# Designing a minibinder for a DnaA C-terminal domain protein

The target is the chromosomal replication initiator DnaA C-terminal domain-containing protein from Tianweitania sediminis.

Target sequence: MSQPAPPPAPVEVDAPPATRLPDRPKVTPIRTPAMATRQMIAEVAELYGCTFSEVVSDKRQRNIVDARHAAIRAVRTANPHMSLPEIGRIFNRDHSTIFHSLKQPVRAPRRRS

Starting binder: SEEEQERLKRRYWRRFQRYRRRMRREARTPAARVAAVLGVAYFIQAMRSGDPRSLADTPQGRALLEALEQ

A model of the two together, with the target as the first chain:
């Protein structure tokens, strides 16, 4: 039995400013370790121009693959005691894939150049 | 209190989103952009702890905290 994951609450840079500008961006409260990890992956993915769902998918587009490696590294960094199989379950991948991913350098997100 | 903690968390989330937008525009070197990516891990871990000031527990988190507080 799996529960639907709550969507991340990203803040868009180019959102229209004039008609509905609250001082507070929409932010999902982080109340559990699982919510923190999911939010971390979503925030990393956004820097690469993709989504949580794309990162944990089988998609092989370059920006998604780069985000996946970066997100795996971020989760490992923030949770040094979390096992590679546990990380694998989050990313729908074998622990051996996680191990291999952690040997790769984190590639910088693309910019206009 | 819990209400004060929630207000603090919302304040730091707003600052973090502004920081991320700034880094996407201004971080021109690959190293700076990787640092911004990994700062996500430190920030989220601190938000999980309930106090964003726990960023100060590591040198990388402390640098991020300084950037968030201007």
């Amino acid at each position: 039995m799996s529960q639907p994951a709550p969507p991340p609450a990203p803040v868009e840079v180019d959102a229209p400013p004039a008609t509905r500008l609250p001082d507070r961006p929409k932010v999902t409260p982080i109340r559990t370790p699982a919510m923190a990890t999911r939010q971390m992956i979503a925030e990393v993915a956004e820097l690469y121009g993709c989504t949580f769902s794309e990162v944990v998918s089988d998609k092989r587009q370059r920006n998604i693959v780069d985000a996946r490696h970066a997100a795996i590294r971020a989760v490992r960094t923030a949770n040094p005691h979390m096992s590679l199989p546990e990380i694998g379950r989050i990313f729908n991948r074998d622990h051996s894939t996680i191990f291999h991913s952690l040997k790769q350098p984190v590639r910088a997100p693309r910019r206009r150049s | 209190s819990e209400e004060e903690q929630e207000r603090l968390k919302r304040r730091y989330w707003r600052r973090f989103q502004r920081y991320r937008r700034r880094m996407r525009r201004e971080a021109r070197t690959p190293a700076a952009r990787v640092a911004a990516v990994l700062g996500v891990a430190y920030f989220i871990q601190a938000m999980r702890s309930g106090d964003p000031r726990s960023l100060a527990d590591t040198p990388q988190g402390r640098a991020l905290l300084e950037a968030l507080e201007q």

Every structure and binding change described here is a computer prediction, and none has been measured.

## The edges of the interface

Should we keep or cut E6Y, R20A and R48S? Cut them; predicted binding is far worse. In the starting binder, R20 forms salt bridges with target E43 and E46, R48 rests against target P33 and A36, and E6 only grazes the target. The variant cannot be placed reliably, perhaps because alanine gives up those salt bridges.

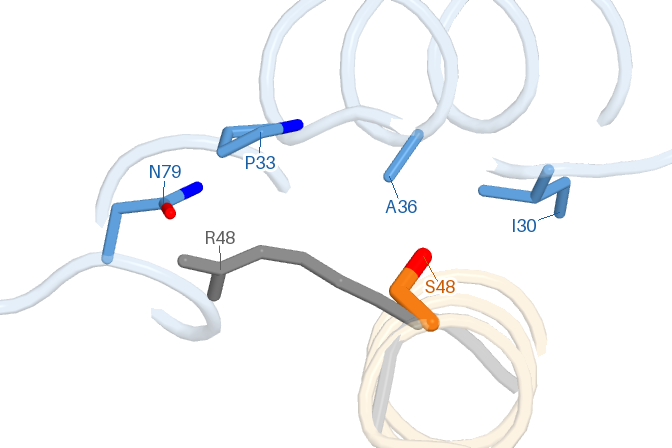
R48S overlaid on the starting pose near target I30, P33 and A36, with the old side chain gray, the new one orange and target residues blue. Only one of the repeated predictions is pictured each time, with dashes for its possible hydrogen bonds; the text counts only contacts that most of the models share.

With R33M, A36L and S49R, is binding tightened or loosened? Greatly tightened, by the look of the prediction, so this variant becomes the current lead. Binder R33 hydrogen-bonds to the backbone of target P109 but sits near the like-charged R111. Methionine removes that charge and lies against target L47, Y48 and R107 through P109. Leucine at binder position 36 turns a glancing contact with target L47 into a firmer one, while position 49 stays free. The pose shifts too, bringing binder V37 onto target A70 and A74. Charge relief and nonpolar contact may both help.

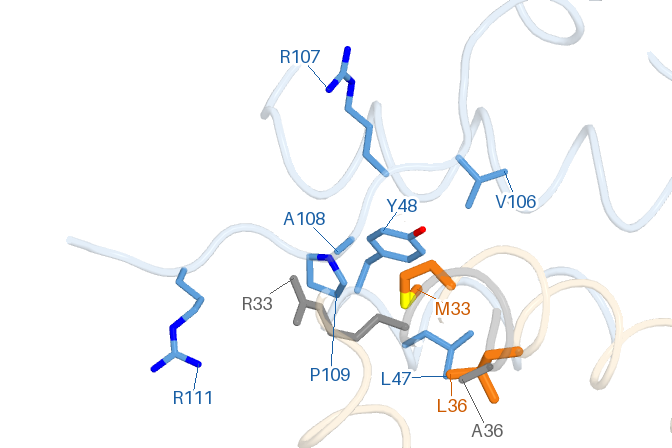
R33M and A36L beside target L47, Y48, P109 and R111.

Is there any benefit from P30M, Q45Y and R48Y? None; they are a large predicted liability. In the lead, P30 skims target V106, Q45 hydrogen-bonds to the backbone of target A78, and R48 meets target I30, P33 and A36. Two rigid rings may fit poorly where flexible chains were, but there is no trustworthy pose to check.

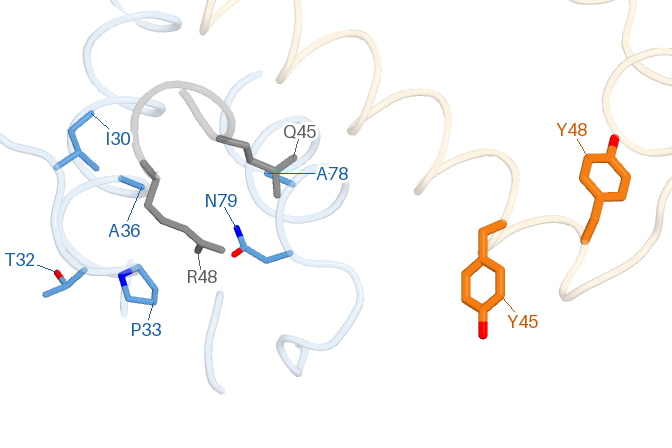
Q45Y and R48Y overlaid on the lead's pose near target I30, P33, A36 and A78.

## The faces of the two helices

Do F16V, L38H and A41G weaken binding? Yes, severely in the model, which finds no convincing arrangement. Binder F16 normally leans on target E43, L38 on T77, and A41 on M40 and A74. All three substitutions reduce nonpolar surface, and glycine may also loosen the second helix.

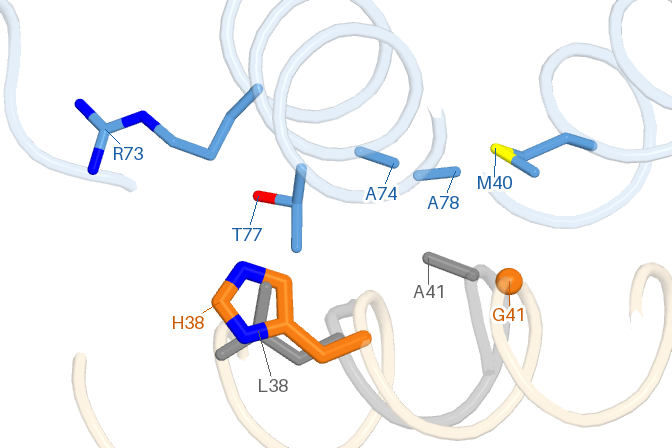
L38H and A41G overlaid on the lead's pose near target M40, A74 and T77.

Are F16K and Y42S positive, negative or null for affinity? Most likely strongly negative, the model says, and the docking becomes uncertain. Lysine might seem a natural partner for target E43, but it costs the binder the F16 ring that lies there. Binder Y42 only brushes target T77, so these rings may also support the binder's own fold.

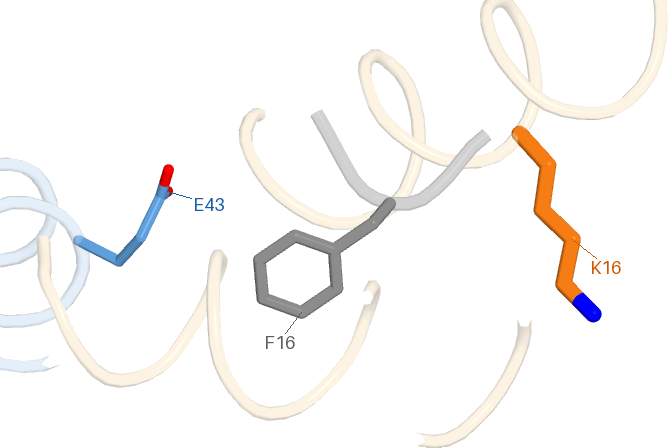
F16K overlaid on the lead's pose beside target E43.

Do R24Y, V37I and V40Y raise binding? They don't; predicted binding drops steeply, with no dependable pose. Binder R24 hydrogen-bonds to the backbone of target E46, V37 sits on target A70 and A74, and V40 nestles among target M40, E43 and V44. Enlarging both valines could crowd the place where the helices meet.

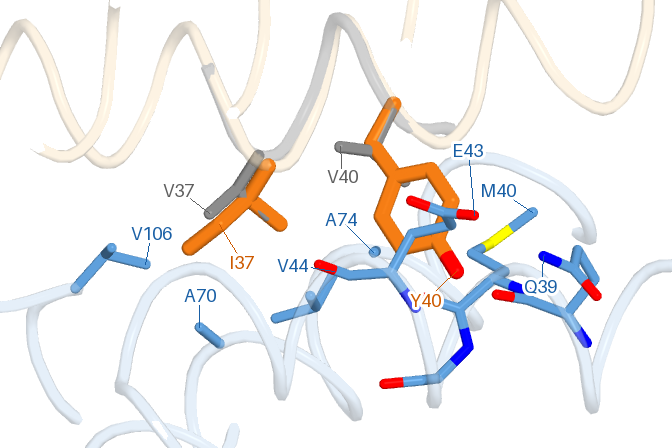
V37I and V40Y overlaid on the lead's pose near target M40, V44, A70 and A74.

Would you keep Q17T, L36F and V40T? Cut them; computed binding worsens greatly. The pose shifts, and none of the new side chains holds a lasting contact. The binder loses the hydrogen bond from Q17 to target E43, the fit of L36 against target L47, and the seat of V40. Threonine matches valine in size, but its hydroxyl may suit that largely nonpolar site poorly.

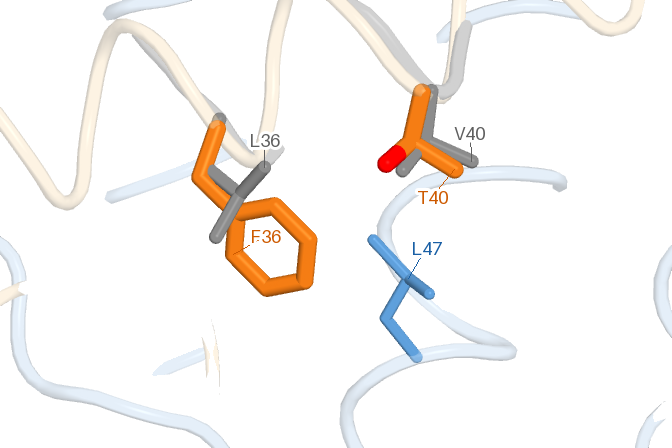
L36F and V40T with target L47, the lead overlaid on the variant's pose.

## The first helix and the connecting loop

Do W13V and R28W tighten or loosen binding? They appear to loosen it greatly, leaving the modelled placement unresolved. Replacing R28 in the binder's loop removes a positive charge near target R111, but valine is much smaller than W13, which spans target V27 and Q39. Losing that broad ring may outweigh any charge relief.

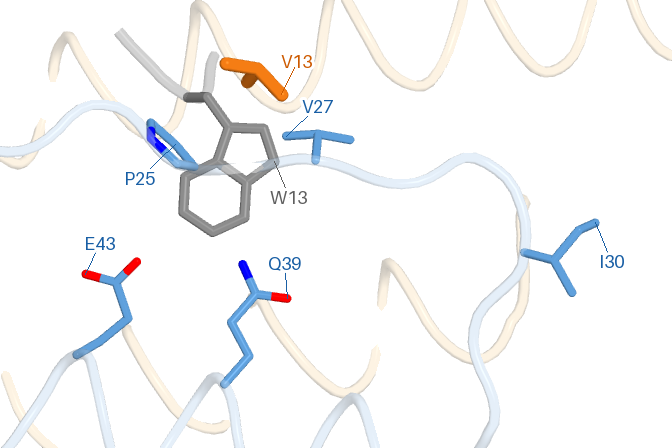
W13V near target V27, Q39 and E43.

Does R14L bring any benefit? No predicted benefit, and no harm. Neither arginine nor leucine at this first-helix position engages the target consistently, which probably explains the indifference. The lead keeps R14.

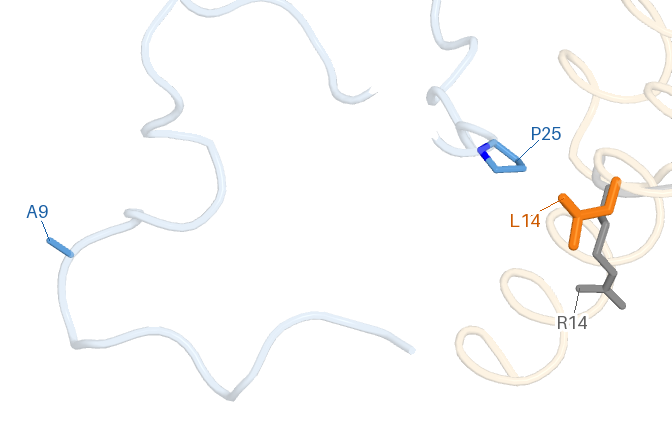
R14L with target A9 and P25.

## Along the second helix

Do V37I and V40G weaken binding? Yes, the prediction is far poorer and yields no credible pose. Glycine strips away the binder side chain that meets target M40, E43 and V44, while isoleucine adds bulk against target A70 and A74. Both variants containing V37I also change binder position 40, so its own effect is unknown.

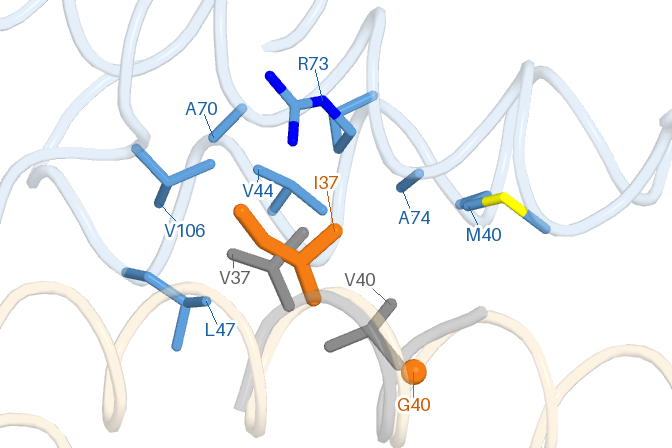
V37I and V40G overlaid on the lead's pose near target M40, V44, A70 and A74.

How would you rate F16M, M33S and Q45G for affinity? Strongly negative, according to the model, which cannot settle on a placement. The binder gives up the ring against target E43, the long side chain reaching target Y48 and P109, and the hydrogen bond to target A78. Any of these losses could matter.

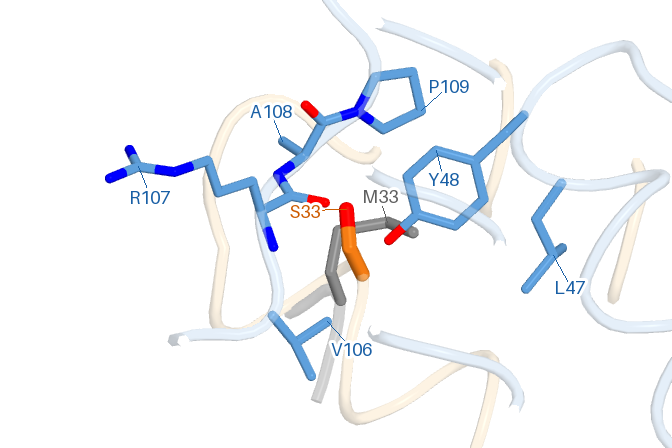
M33S overlaid on the lead's pose near target L47, Y48, A108 and P109.

Does M33S alone raise binding? It doesn't; predicted binding is flat, and the lead keeps methionine. Serine touches only target A108, so methionine's wider contacts seem dispensable. The previous variant's decline therefore points to F16M, Q45G or the combination, and the earlier gain may owe more to removing binder R33 or adding L36.

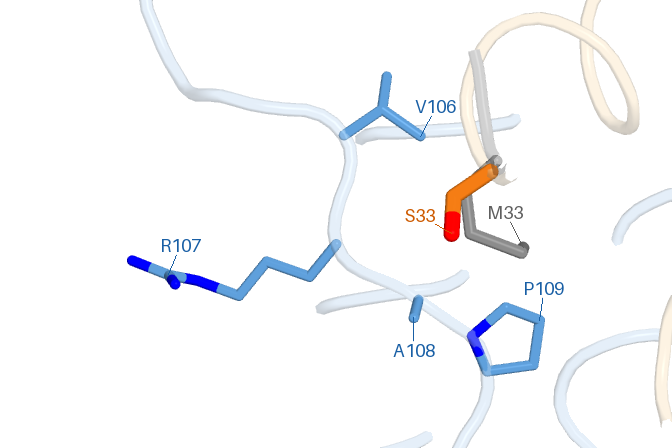
M33S near target V106 through P109, the lead overlaid on the variant's pose.

What is your call on M33I, L38T and A41Y? Cut; computed binding falls sharply and the pose is in doubt. Binder position 33 has already tolerated one change, so suspicion leans toward the others. Threonine offers target T77 less nonpolar surface than leucine, and tyrosine may not fit where alanine meets target M40 and A74.

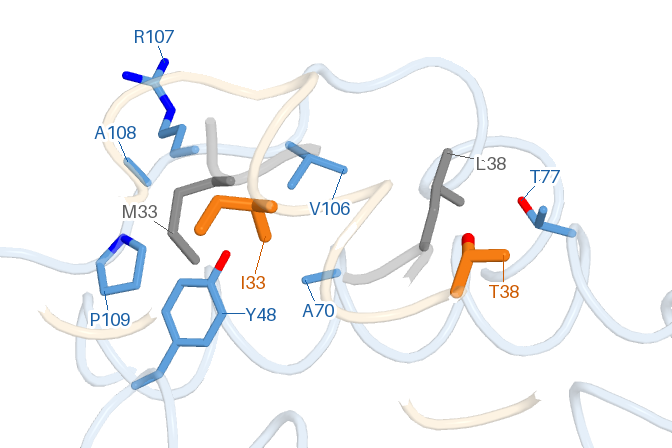
M33I and L38T near target Y48, T77 and P109.

## Around target L47

With T29M and L36V, is binding tighter or looser? Much looser, it seems from the prediction, with no reliable docking. T29, in the binder's loop, has only a fleeting contact with target A108, while L36 lies against target L47. Valine may be too short to reach, or methionine may disturb the turn into the second helix.

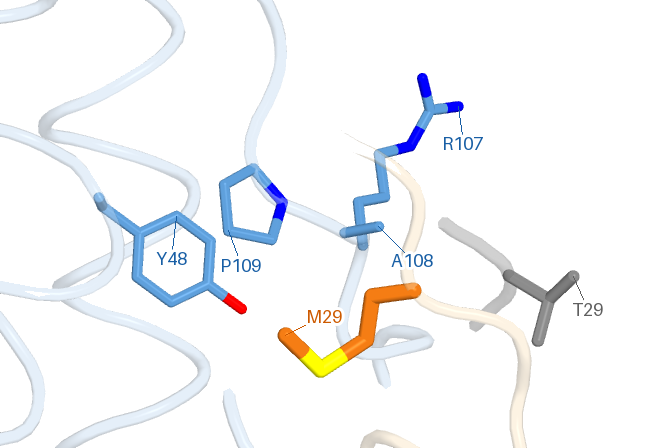
T29M near target Y48, A108 and P109.

Is anything gained from R20V, P30Q and M33E? No, they are a heavy predicted liability, and the binder's position becomes unclear. Valine cannot keep the salt bridge from binder R20 to target E43, and glutamate brings a charge beside target L47 and Y48. Replacing binder P30, near target V106, may also alter the start of the helix.

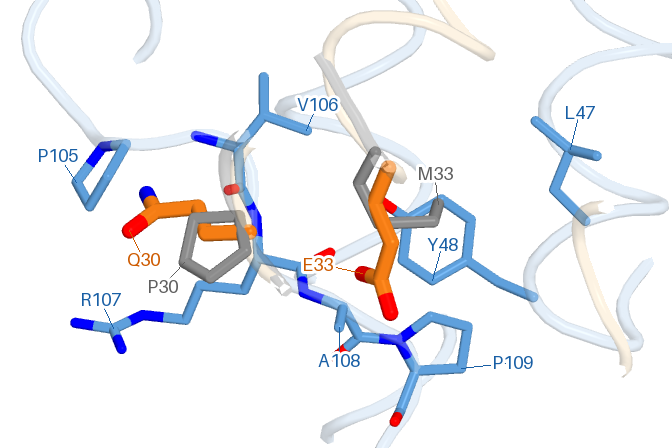
P30Q and M33E overlaid on the lead's pose near target L47, Y48, V106 and P109.

Does L36I weaken binding? No, it strengthens predicted binding and becomes the current lead. Isoleucine meets target L47 just as leucine does, and binder V40 loses its contact with target M40. The contacts do not explain the gain, though the different branching may fit better.

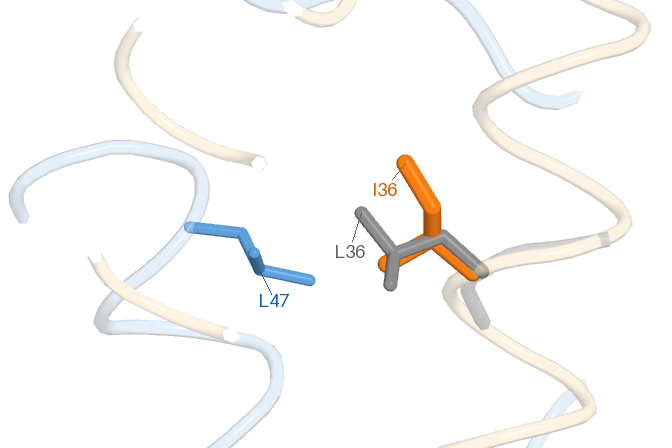
L36I beside target L47.

Are R20K and Q45L positive, negative or null for affinity? Positive, the model suggests, and both carry forward. Binder K20 forms salt bridges with both target E43 and E46, where the lead's arginine bridges only to E43, and adds a hydrogen bond to the E43 backbone. Binder L45 gives up glutamine's hydrogen bond but stays against target A78, a plausible match for a nonpolar side chain. Either substitution could supply the gain.

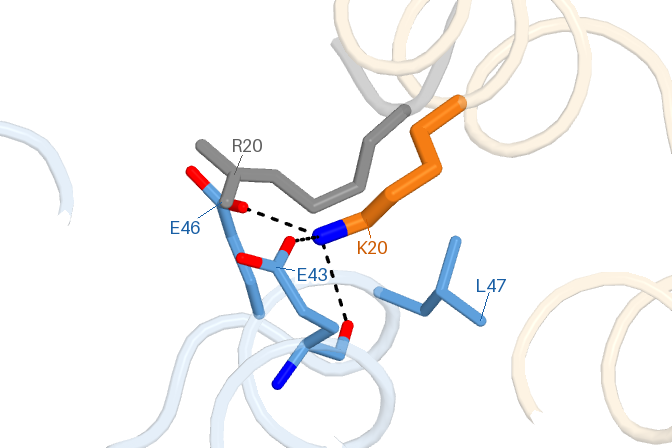
R20K beside target E43, E46 and L47.

## What this target wants

The best design overall carries R20K, R33M, A36I, Q45L and S49R, and is predicted to bind far better than the starting binder.

Final binder: SEEEQERLKRRYWRRFQRYKRRMRREARTPAAMVAIVLGVAYFILAMRRGDPRSLADTPQGRALLEALEQ

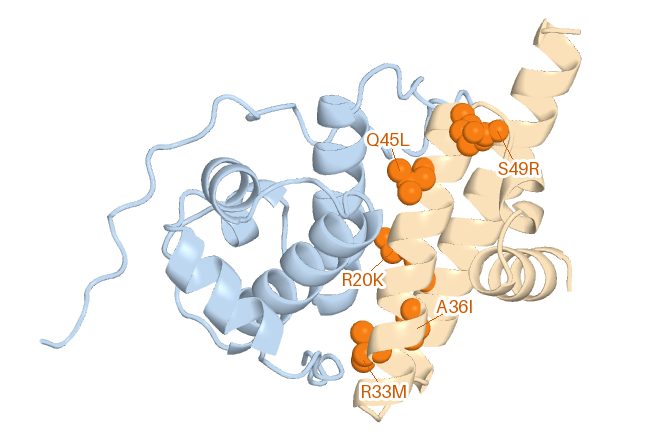
The whole final complex, with the target pale blue, the binder pale orange and the changed side chains as orange spheres.

On the binder's first helix, the predictions favor a long positive side chain at position 20 facing target E43 and E46. They also favor retaining W13 against target V27 and Q39, with F16 and Q17 at target E43.

On the second helix, they favor a mostly nonpolar face: isoleucine at 36 against target L47, compact V37, V40 and A41 against target M40, V44, A70 and A74, and leucines at 38 and 45 against target T77 and A78. Binder I44 and R48 extend the interface toward target I30 through M40. Binder position 33 accepts methionine or serine and is probably best left uncharged.

The predictions argue against removing the charge at binder position 20, trimming the first helix's rings, or putting glycine or aromatic bulk at positions 36, 40 and 41. These cautions come from variants with several substitutions, so each is an inference.